Researcher: The target is a (2Fe-2S) ferredoxin domain-containing protein from Brevundimonas.

Target sequence: MPIKTAKTEWQDVVLVCRKCTKKLKRKGFGPDQDRSLRKALKRWLKPGKGLKARVAVVETGCFDLCPKGAVVATNARTPEKLLVIAPGTDLTEIRDGLNLSDGRRRKSAATRSDPSAGPASGQTPASGPIETG

Starting nanobody, numbered sequentially along the chain: DVQLQESGGGLVQAGGSLRLSCAASGSTLSTMNVGWWRQAPGKEREFVARIYGGSDIYLADSVKGRFTISIDSAENTLALQMNRLKPEDTAVYYCFAYDGGPYWGQGTQVTVSS

Folding the sequences together gives this model.
């Protein structure tokens, strides 16, 4: 078969500019501002690994938008939006700006209580009320 | 070249209040991304609140409704008003500013006893 399908459980794919990341010396994110955006997001979201992960975070080539002192990223679900993210920005704000899942495994399909985890996001319903009154 | 100095930490009973202050020199806080992070023993530093450009506020979910962040532009100080404190708010609180790089204060201890 010339083309095969490999299925994933990825709910979001975050694309992060590698060139922007390198210009910041792979720093500016996470609790001590000492991580790249990809590393900070993966460590914080704990999305799982490989094709079974909830979120994939991938460094890519240049988006042709090269801001000084910032990192360009986007969610592949909304490719028309490129975020220009200042280093020092908190990861919850970045997740919200990228419209990522808030880290809750208990989405609409099943609701289970989860013990309060440290920095795991989603203690509040980050996805607000369903649109439409 | 930004210098940050926190004050206002201390010991308080659960349900009580504290006001943290951060004095800055070498830069103007009201034009920057500035805020508060905290670190409890054995944990990584975590975000608390930030104010960008003097008016754009973002708060961690765990402190919404209890904490208020503000800037006094005349004094070039950043404040964190902490109400209805809980034991889990116990941490060293750091003033943070980003201006070409990250700047951190030395930290001020907040301890909330039950």
């Amino acid at each position: 078969m010339p083309i095969k399908t490999a299925k994933t459980e990825w709910q979001d794919v975050v694309l992060v500019c590698r060139k922007c990341t390198k210009k910041l010396k792979r720093k500016g994110f996470g609790p001590d501002q000492d991580r790249s955006l990809r590393k900070a997001l993966k460590r914080w979201l704990k999305p799982g690994k490989g094709l079974k992960a909830r979120v994939a975070v991938v460094e890519t080539g240049c988006f042709d938008l090269c801001p000084k002192g910032a990192v360009v990223a986007t969610n592949a679900r909304t490719p028309e939006k490129l975020l220009v993210i200042a280093p020092g920005t908190d990861l919850t704000e970045i997740r919200d700006g990228l419209n990522l899942s808030d880290g809750r495994r208990r989405k609409s399909a099943a609701t289970r209580s989860d013990p309060s985890a440290g920095p795991a996001s989603g203690q509040t319903p980050a996805s607000g009320p369903i649109e439409t009154g | 070249d930004v210098q940050l100095q926190e004050s206002g930490g201390g010991l308080v009973q659960a349900g009580g209040s504290l006001r943290l202050s951060c004095a800055a020199s070498g830069s103007t806080l009201s034009t920057m991304n500035v805020g508060w992070w905290r670190q409890a023993p054995g944990k990584e530093r975590e975000f608390v609140a930030r104010i960008y450009g003097g008016s754009d506020i973002y708060l961690a979910d765990s402190v919404k409704g209890r904490f208020t962040i503000s800037i006094d532009s005349a004094e070039n100080t950043l404040a964190l008003q902490m109400n209805r404190l809980k034991p889990e708010d116990t941490a060293v609180y750091y003033c943070f500013a980003y201006d070409g790089g990250p700047y951190w204060g030395q930290g001020t201890q907040v301890t909330v006893s039950s």

Every structure and effect on binding here is computed rather than measured.

What does R50K+Y58L do in the nanobody's CDR2?

Modeller: It underperforms the starting design in silico, so the start remains the working design. There, R50 forms a salt bridge with the target's helical E93, while Y58 rests against target T92 and E93 and hydrogen-bonds to target D96. Lysine keeps the charge with fewer hydrogen-bond donors, and leucine gives up both ring and hydroxyl. Either could matter, but the variant has no reliable pose to inspect.

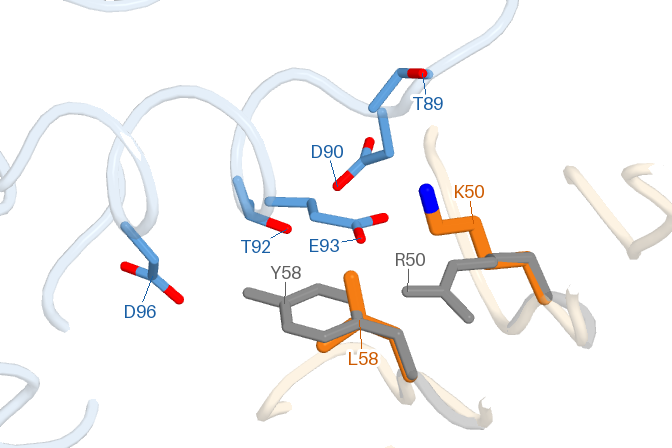
R50K+Y58L overlaid on the earlier pose near target T92, E93 and D96, with old side chains gray, new ones orange and target residues blue. Only one of the repeated predictions is pictured each time, with dashes for its possible hydrogen bonds; only those that persist from model to model count as bonds in the text.

Researcher: What about F96T+Y98R, in CDR3?

Modeller: Predicted affinity falls. The binder's F96 lies against target Q33 and G88, and Y98 against the loop residues P87 and G88. Two rings give way to a small polar group and a flexible cation, which may cover these uncharged residues poorly. The new contacts are uncertain.

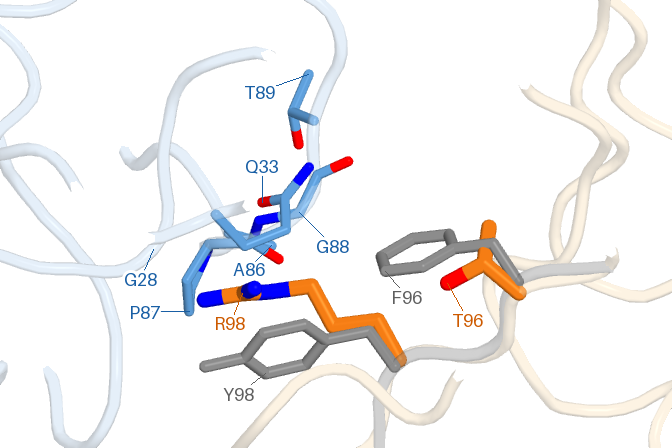
F96T+Y98R overlaid on the earlier pose, beside target Q33, P87 and G88.

Researcher: And Y58F+F96Q?

Modeller: This variant outperforms the start in silico and becomes the working design. F58 still touches target T92 and E93, though the hydrogen bond to target D96 goes with the hydroxyl. Q96 no longer touches target G88, but it stays against Q33 and adds a hydrogen bond to it. Glutamine amides can both donate and accept, so that pairing plausibly helps, although the two replacements cannot be credited separately.

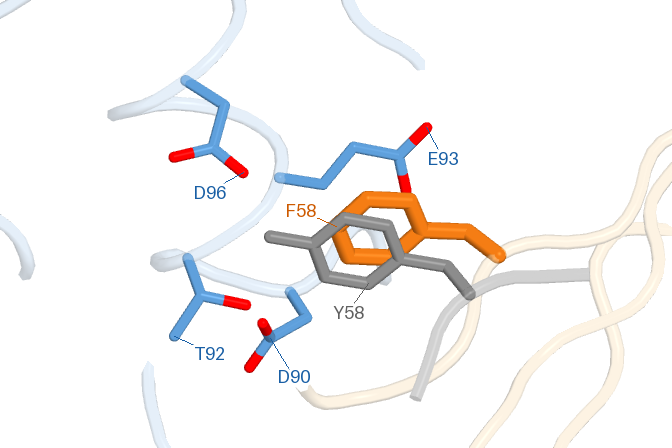
Y58F beside target T92, E93 and D96.

Researcher: How does Y98V+P102M fare in CDR3?

Modeller: Predicted affinity falls sharply. In the working design, Y98 spans target G28, Q33, P87 and G88, and P102 also touches Q33. Valine cannot reach as far as tyrosine, and methionine lacks proline's backbone restraint. Those are only possible causes, because the complex cannot be modelled with confidence.

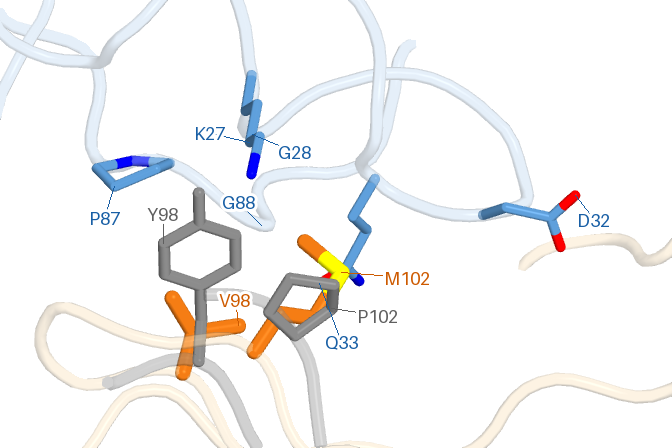
Y98V+P102M overlaid on the earlier pose, among target G28, Q33, P87 and G88.

Researcher: What happens with Q96S+Y98E?

Modeller: It is predicted to be very damaging, and no dependable arrangement emerges. Serine may be too short to keep the hydrogen bond from binder Q96 to target Q33. Glutamate puts a charge where Y98 covers uncharged loop residues, which could be costly to shield from water.

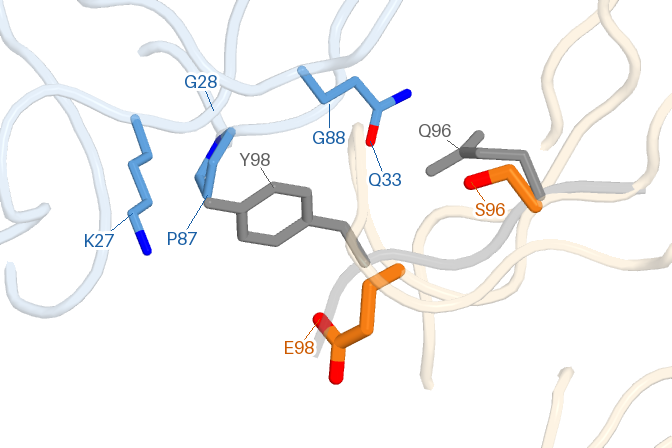
Q96S+Y98E overlaid on the earlier pose, near target G28, Q33 and P87.

Researcher: Take R50F+Y98F, one replacement each in CDR2 and CDR3.

Modeller: It underperforms by a wide margin in silico. Phenylalanine at 50 cannot form the salt bridge with target E93, while at 98 it removes only a hydroxyl from the ring facing target P87 and G88. The lost charge is the likelier culprit on chemical grounds, but the placement is too uncertain to confirm that.

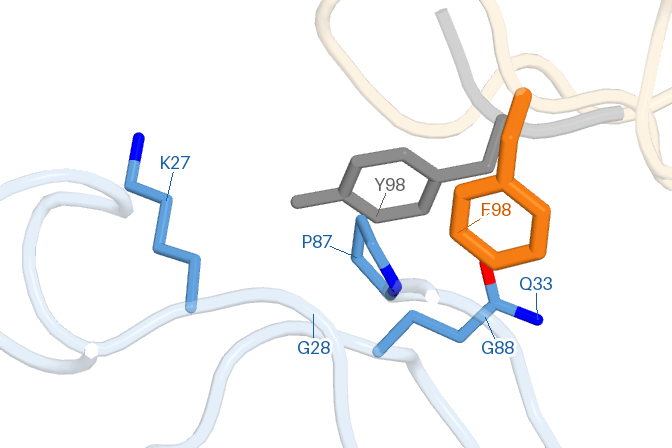
Y98F overlaid on the earlier pose, near target G28, Q33, P87 and G88.

Researcher: What does Q96F+P102S give?

Modeller: It is expected to hurt badly. Both binder positions contact target Q33 in the working design. Restoring phenylalanine at 96 removes the hydrogen-bonding amide, and serine at 102 offers less nonpolar surface than proline. The starting design has a pose with F96 and this variant has no credible one, so P102S or the combination may be responsible.

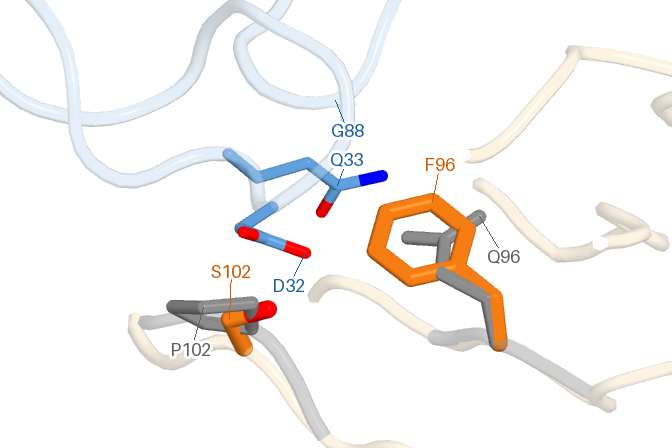
Q96F+P102S overlaid on the earlier pose, beside target D32, Q33 and G88.

Researcher: And R50K+P102L?

Modeller: Predicted affinity drops steeply, and the binding mode is unresolved. Leucine stays nonpolar beside target Q33 but releases proline's hold on the backbone. Both lysine variants so far do worse, suggesting that target E93 needs arginine's reach and forked tip as well as its charge. Each carries a second replacement, though.

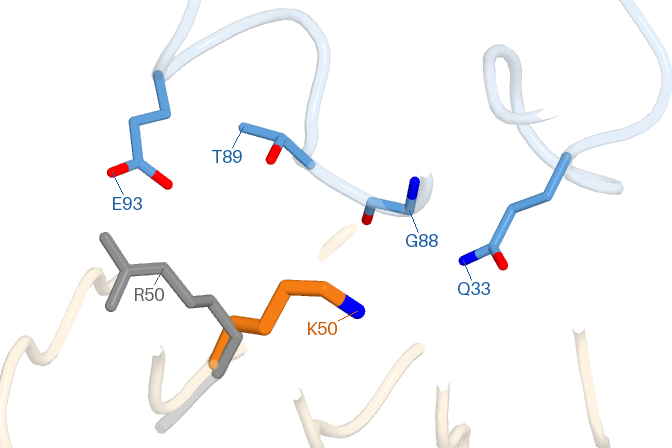
R50K overlaid on the earlier pose, near target T89 and E93.

Researcher: What is the effect of F58Y+G101T?

Modeller: The variant underperforms heavily in silico. It restores the starting tyrosine beside target T92 and E93, and alters a CDR3 glycine that has no consistent contact with the target. Contacts do not explain this result, and the pose is doubtful. Branched threonine might prevent a loop shape that glycine allows.

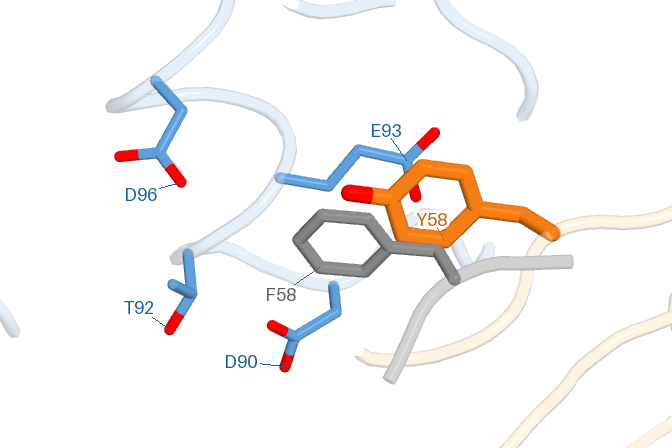
F58Y beside target T92, E93 and D96.

Researcher: How about N33V+Y98I, in CDR1 and CDR3?

Modeller: That pair is predicted to be strongly damaging. The binder's N33 hydrogen-bonds to the backbone of target P87, which valine's side chain cannot do. Isoleucine replaces the flat Y98 ring against that same proline with a branched group. Both changes could unsettle this loop contact, though there is no trustworthy structure to show it.

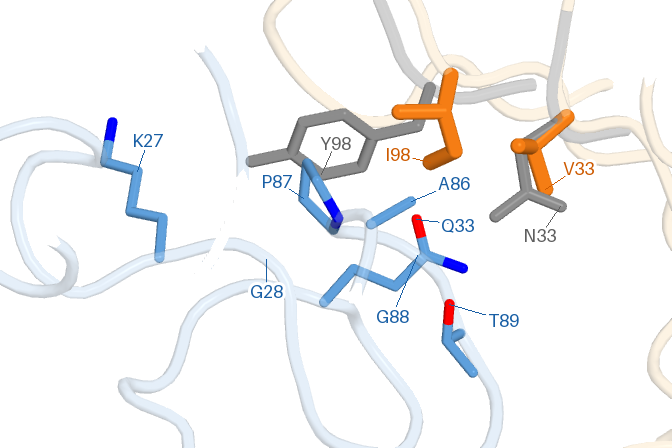
N33V+Y98I overlaid on the earlier pose, around target A86, P87 and G88.

Researcher: What comes of Y98S+P102I?

Modeller: Predicted affinity rises, and both replacements enter the working design. S98 gives up tyrosine's contacts with target G28, Q33 and G88, but stays against P87 and hydrogen-bonds to its backbone. I102 keeps the contact with target Q33 and picks up G28. Elsewhere, binder F58 loses touch with target T92.

The replacements may be complementary, with serine supplying a short-range polar bond while isoleucine covers surface the ring vacates. Evidently the model does not need an aromatic at 98.

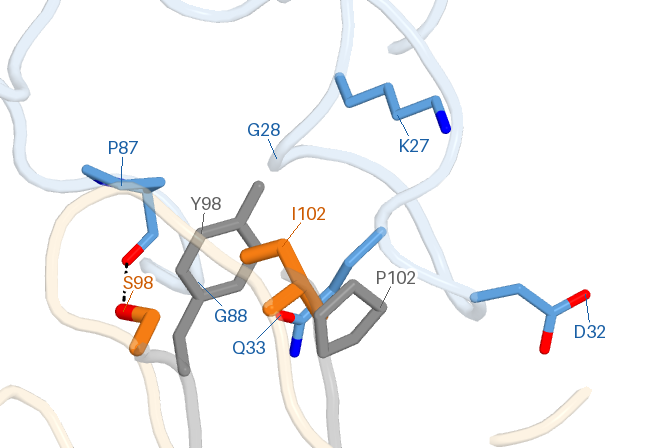
Y98S+P102I among target G28, Q33 and P87.

Researcher: What about F58R+Q96P?

Modeller: It is expected to hurt considerably, and the nanobody cannot be placed reliably. Binder F58 sits against target E93, so arginine might seem a natural partner, but it also adds positive charge near the binder's own R50. Proline cannot reproduce the Q96 hydrogen bond to target Q33 and may distort the base of CDR3, which could mask any benefit at 58.

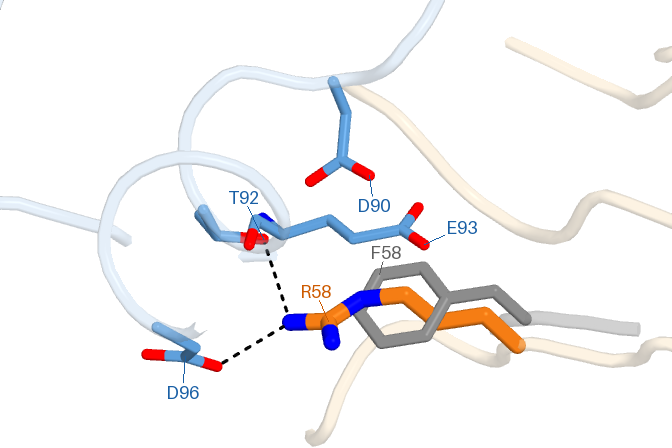
F58R near target D90, T92 and E93.

Researcher: And R50M+F58S?

Modeller: Predicted affinity falls a long way. Both binder residues contact target E93 in the working design. Methionine is long but uncharged, so it cannot keep the salt bridge, and serine offers far less surface than the ring. The glutamate plausibly loses both partners, although the new geometry is undetermined.

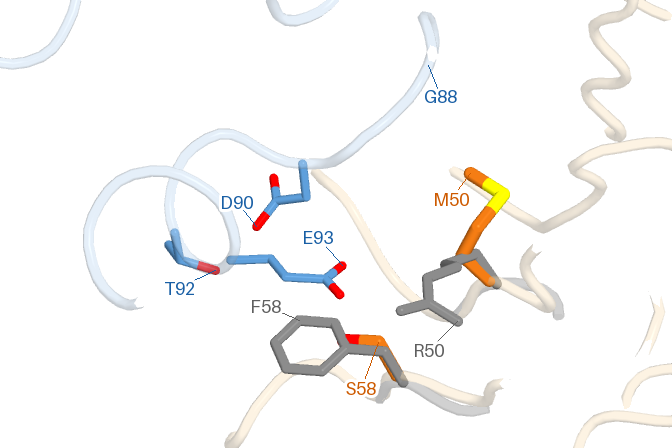
R50M+F58S overlaid on the earlier pose, near target T92 and E93.

Researcher: How does R50Q+I102W compare?

Modeller: It greatly underperforms the working design in silico, with no convincing pose. Glutamine can hydrogen-bond but cannot match arginine's charge pairing with target E93. Tryptophan may also be too bulky where I102 fits against target G28 and Q33.

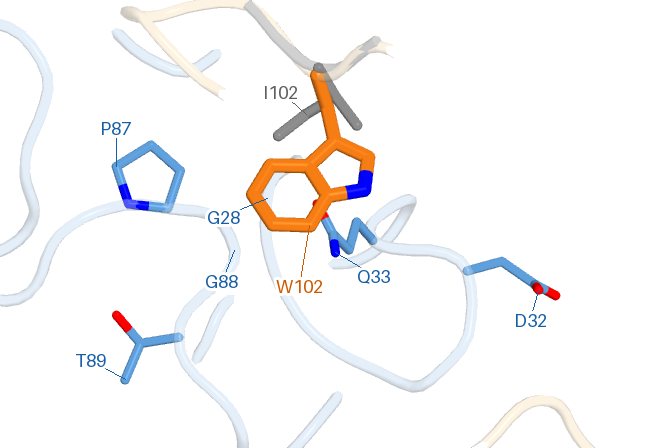
I102W overlaid on the earlier pose, beside target G28, D32 and Q33.

Researcher: What does Y52I+G100A do, in CDR2 and CDR3?

Modeller: It is predicted to be severely damaging. Binder Y52 only grazes target A86, and G100 just brushes target L24, G69 and P87. Such faint contacts do not account for the loss, and the variant's own are unclear. An effect on the shape of the binder's loops is possible.

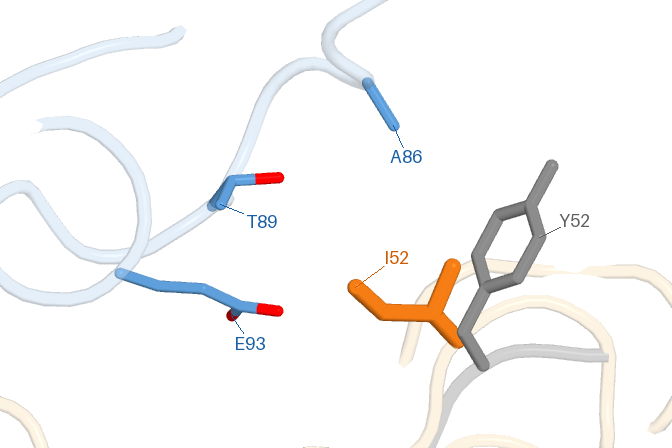
Y52I overlaid on the earlier pose, near target A86, T89 and E93.

Researcher: And N33S+I102S?

Modeller: Predicted affinity is much lower. Serine at binder position 33 remains polar, but may not reach the backbone of target P87 as asparagine does. At 102 it removes most of the nonpolar surface lying against target G28 and Q33. With no settled pose, either explanation stays tentative.

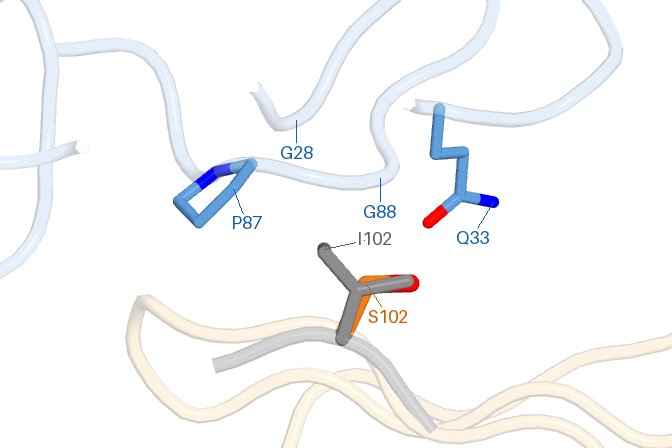
I102S overlaid on the earlier pose, near target G28 and Q33.

Researcher: What happens with F58N+G100S?

Modeller: It is predicted to be advantageous, and it becomes the working design. N58 keeps the contact with target E93 and adds a hydrogen bond, as an amide can with a carboxylate. S100 still only skims target L24 and G69, and no longer brushes P87. Binder N33 and Y52 now also lie against target A86. The new hydrogen bond is an appealing explanation, but a subtle repositioning caused by S100 could contribute too.

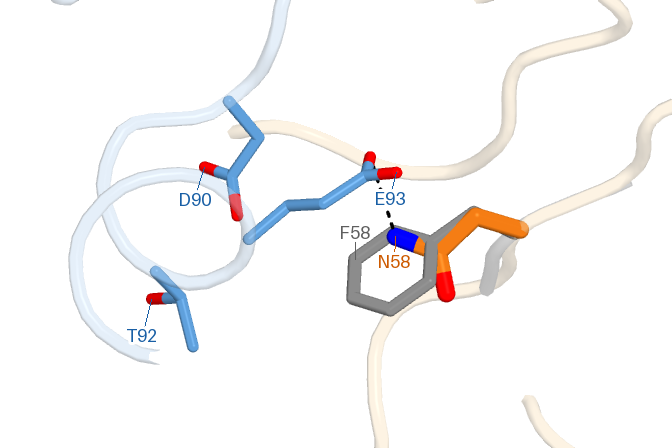
F58N beside target D90, T92 and E93.

Researcher: What about S98R+I102T?

Modeller: It is expected to hurt substantially, and the complex is poorly defined. Arginine may be too large to preserve the close hydrogen bond from S98 to the backbone of target P87. Threonine is branched like isoleucine but smaller and more polar, so it may cover less of target K27, G28 and Q33, all of which I102 now touches.

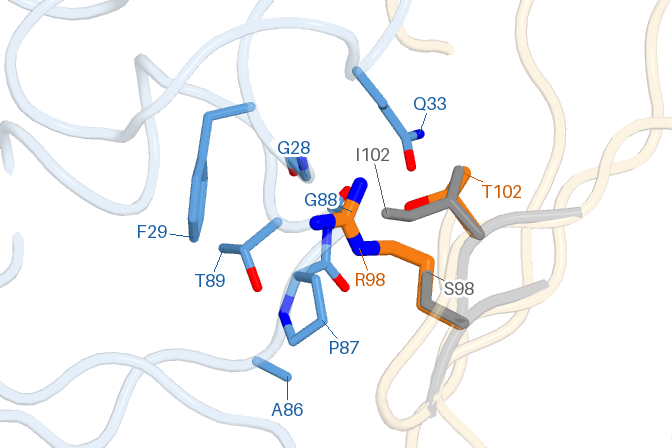
S98R+I102T overlaid on the earlier pose, among target G28, Q33 and P87.

Researcher: Which design is best overall?

Modeller: The one carrying Y58N+F96Q+Y98S+G100S+P102I relative to the start. It far outperforms the starting nanobody in silico, and its interface is predicted with confidence.

Its sequence: DVQLQESGGGLVQAGGSLRLSCAASGSTLSTMNVGWWRQAPGKEREFVARIYGGSDINLADSVKGRFTISIDSAENTLALQMNRLKPEDTAVYYCQASDSGIYWGQGTQVTVSS

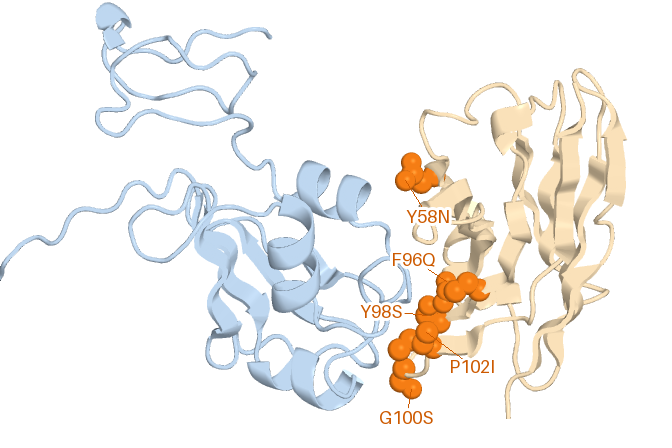
The whole final complex, with the target pale blue, the binder pale orange and side chains that differ from the start as orange spheres.

Researcher: What does this target want from a binder?

Modeller: The predictions favor well-placed polar groups with compact nonpolar support. At the target's helical E93, they favor arginine at binder position 50 for the salt bridge and asparagine at 58 for a hydrogen bond. Along the target's A86 to T89 loop, binder N33 and a small hydroxyl-bearing S98 both bond to the P87 backbone, N33 also bonds to T89, and Y52 rests on A86. On the other main target loop, Q33 suits an amide partner at binder 96, with isoleucine at 102 covering K27, G28 and Q33.

The unaltered framework carries contacts too. Binder W37 lies against target P31 and D90, F47 against D90, and W104 against D32 and Q33. Binder E44 and R45 touch target P31, and R45 forms a salt bridge with D32.

The predictions argue against replacing binder R50, even with lysine, or N33, and against charged or branched nonpolar residues at 98. At 102, small polar residues, tryptophan and even leucine or methionine appear only in variants that do worse. Lightly contacting loop positions also call for care, since serine at 100 is part of a predicted gain and alanine part of a loss. Every variant changes two residues, so these preferences are inferred from pairs.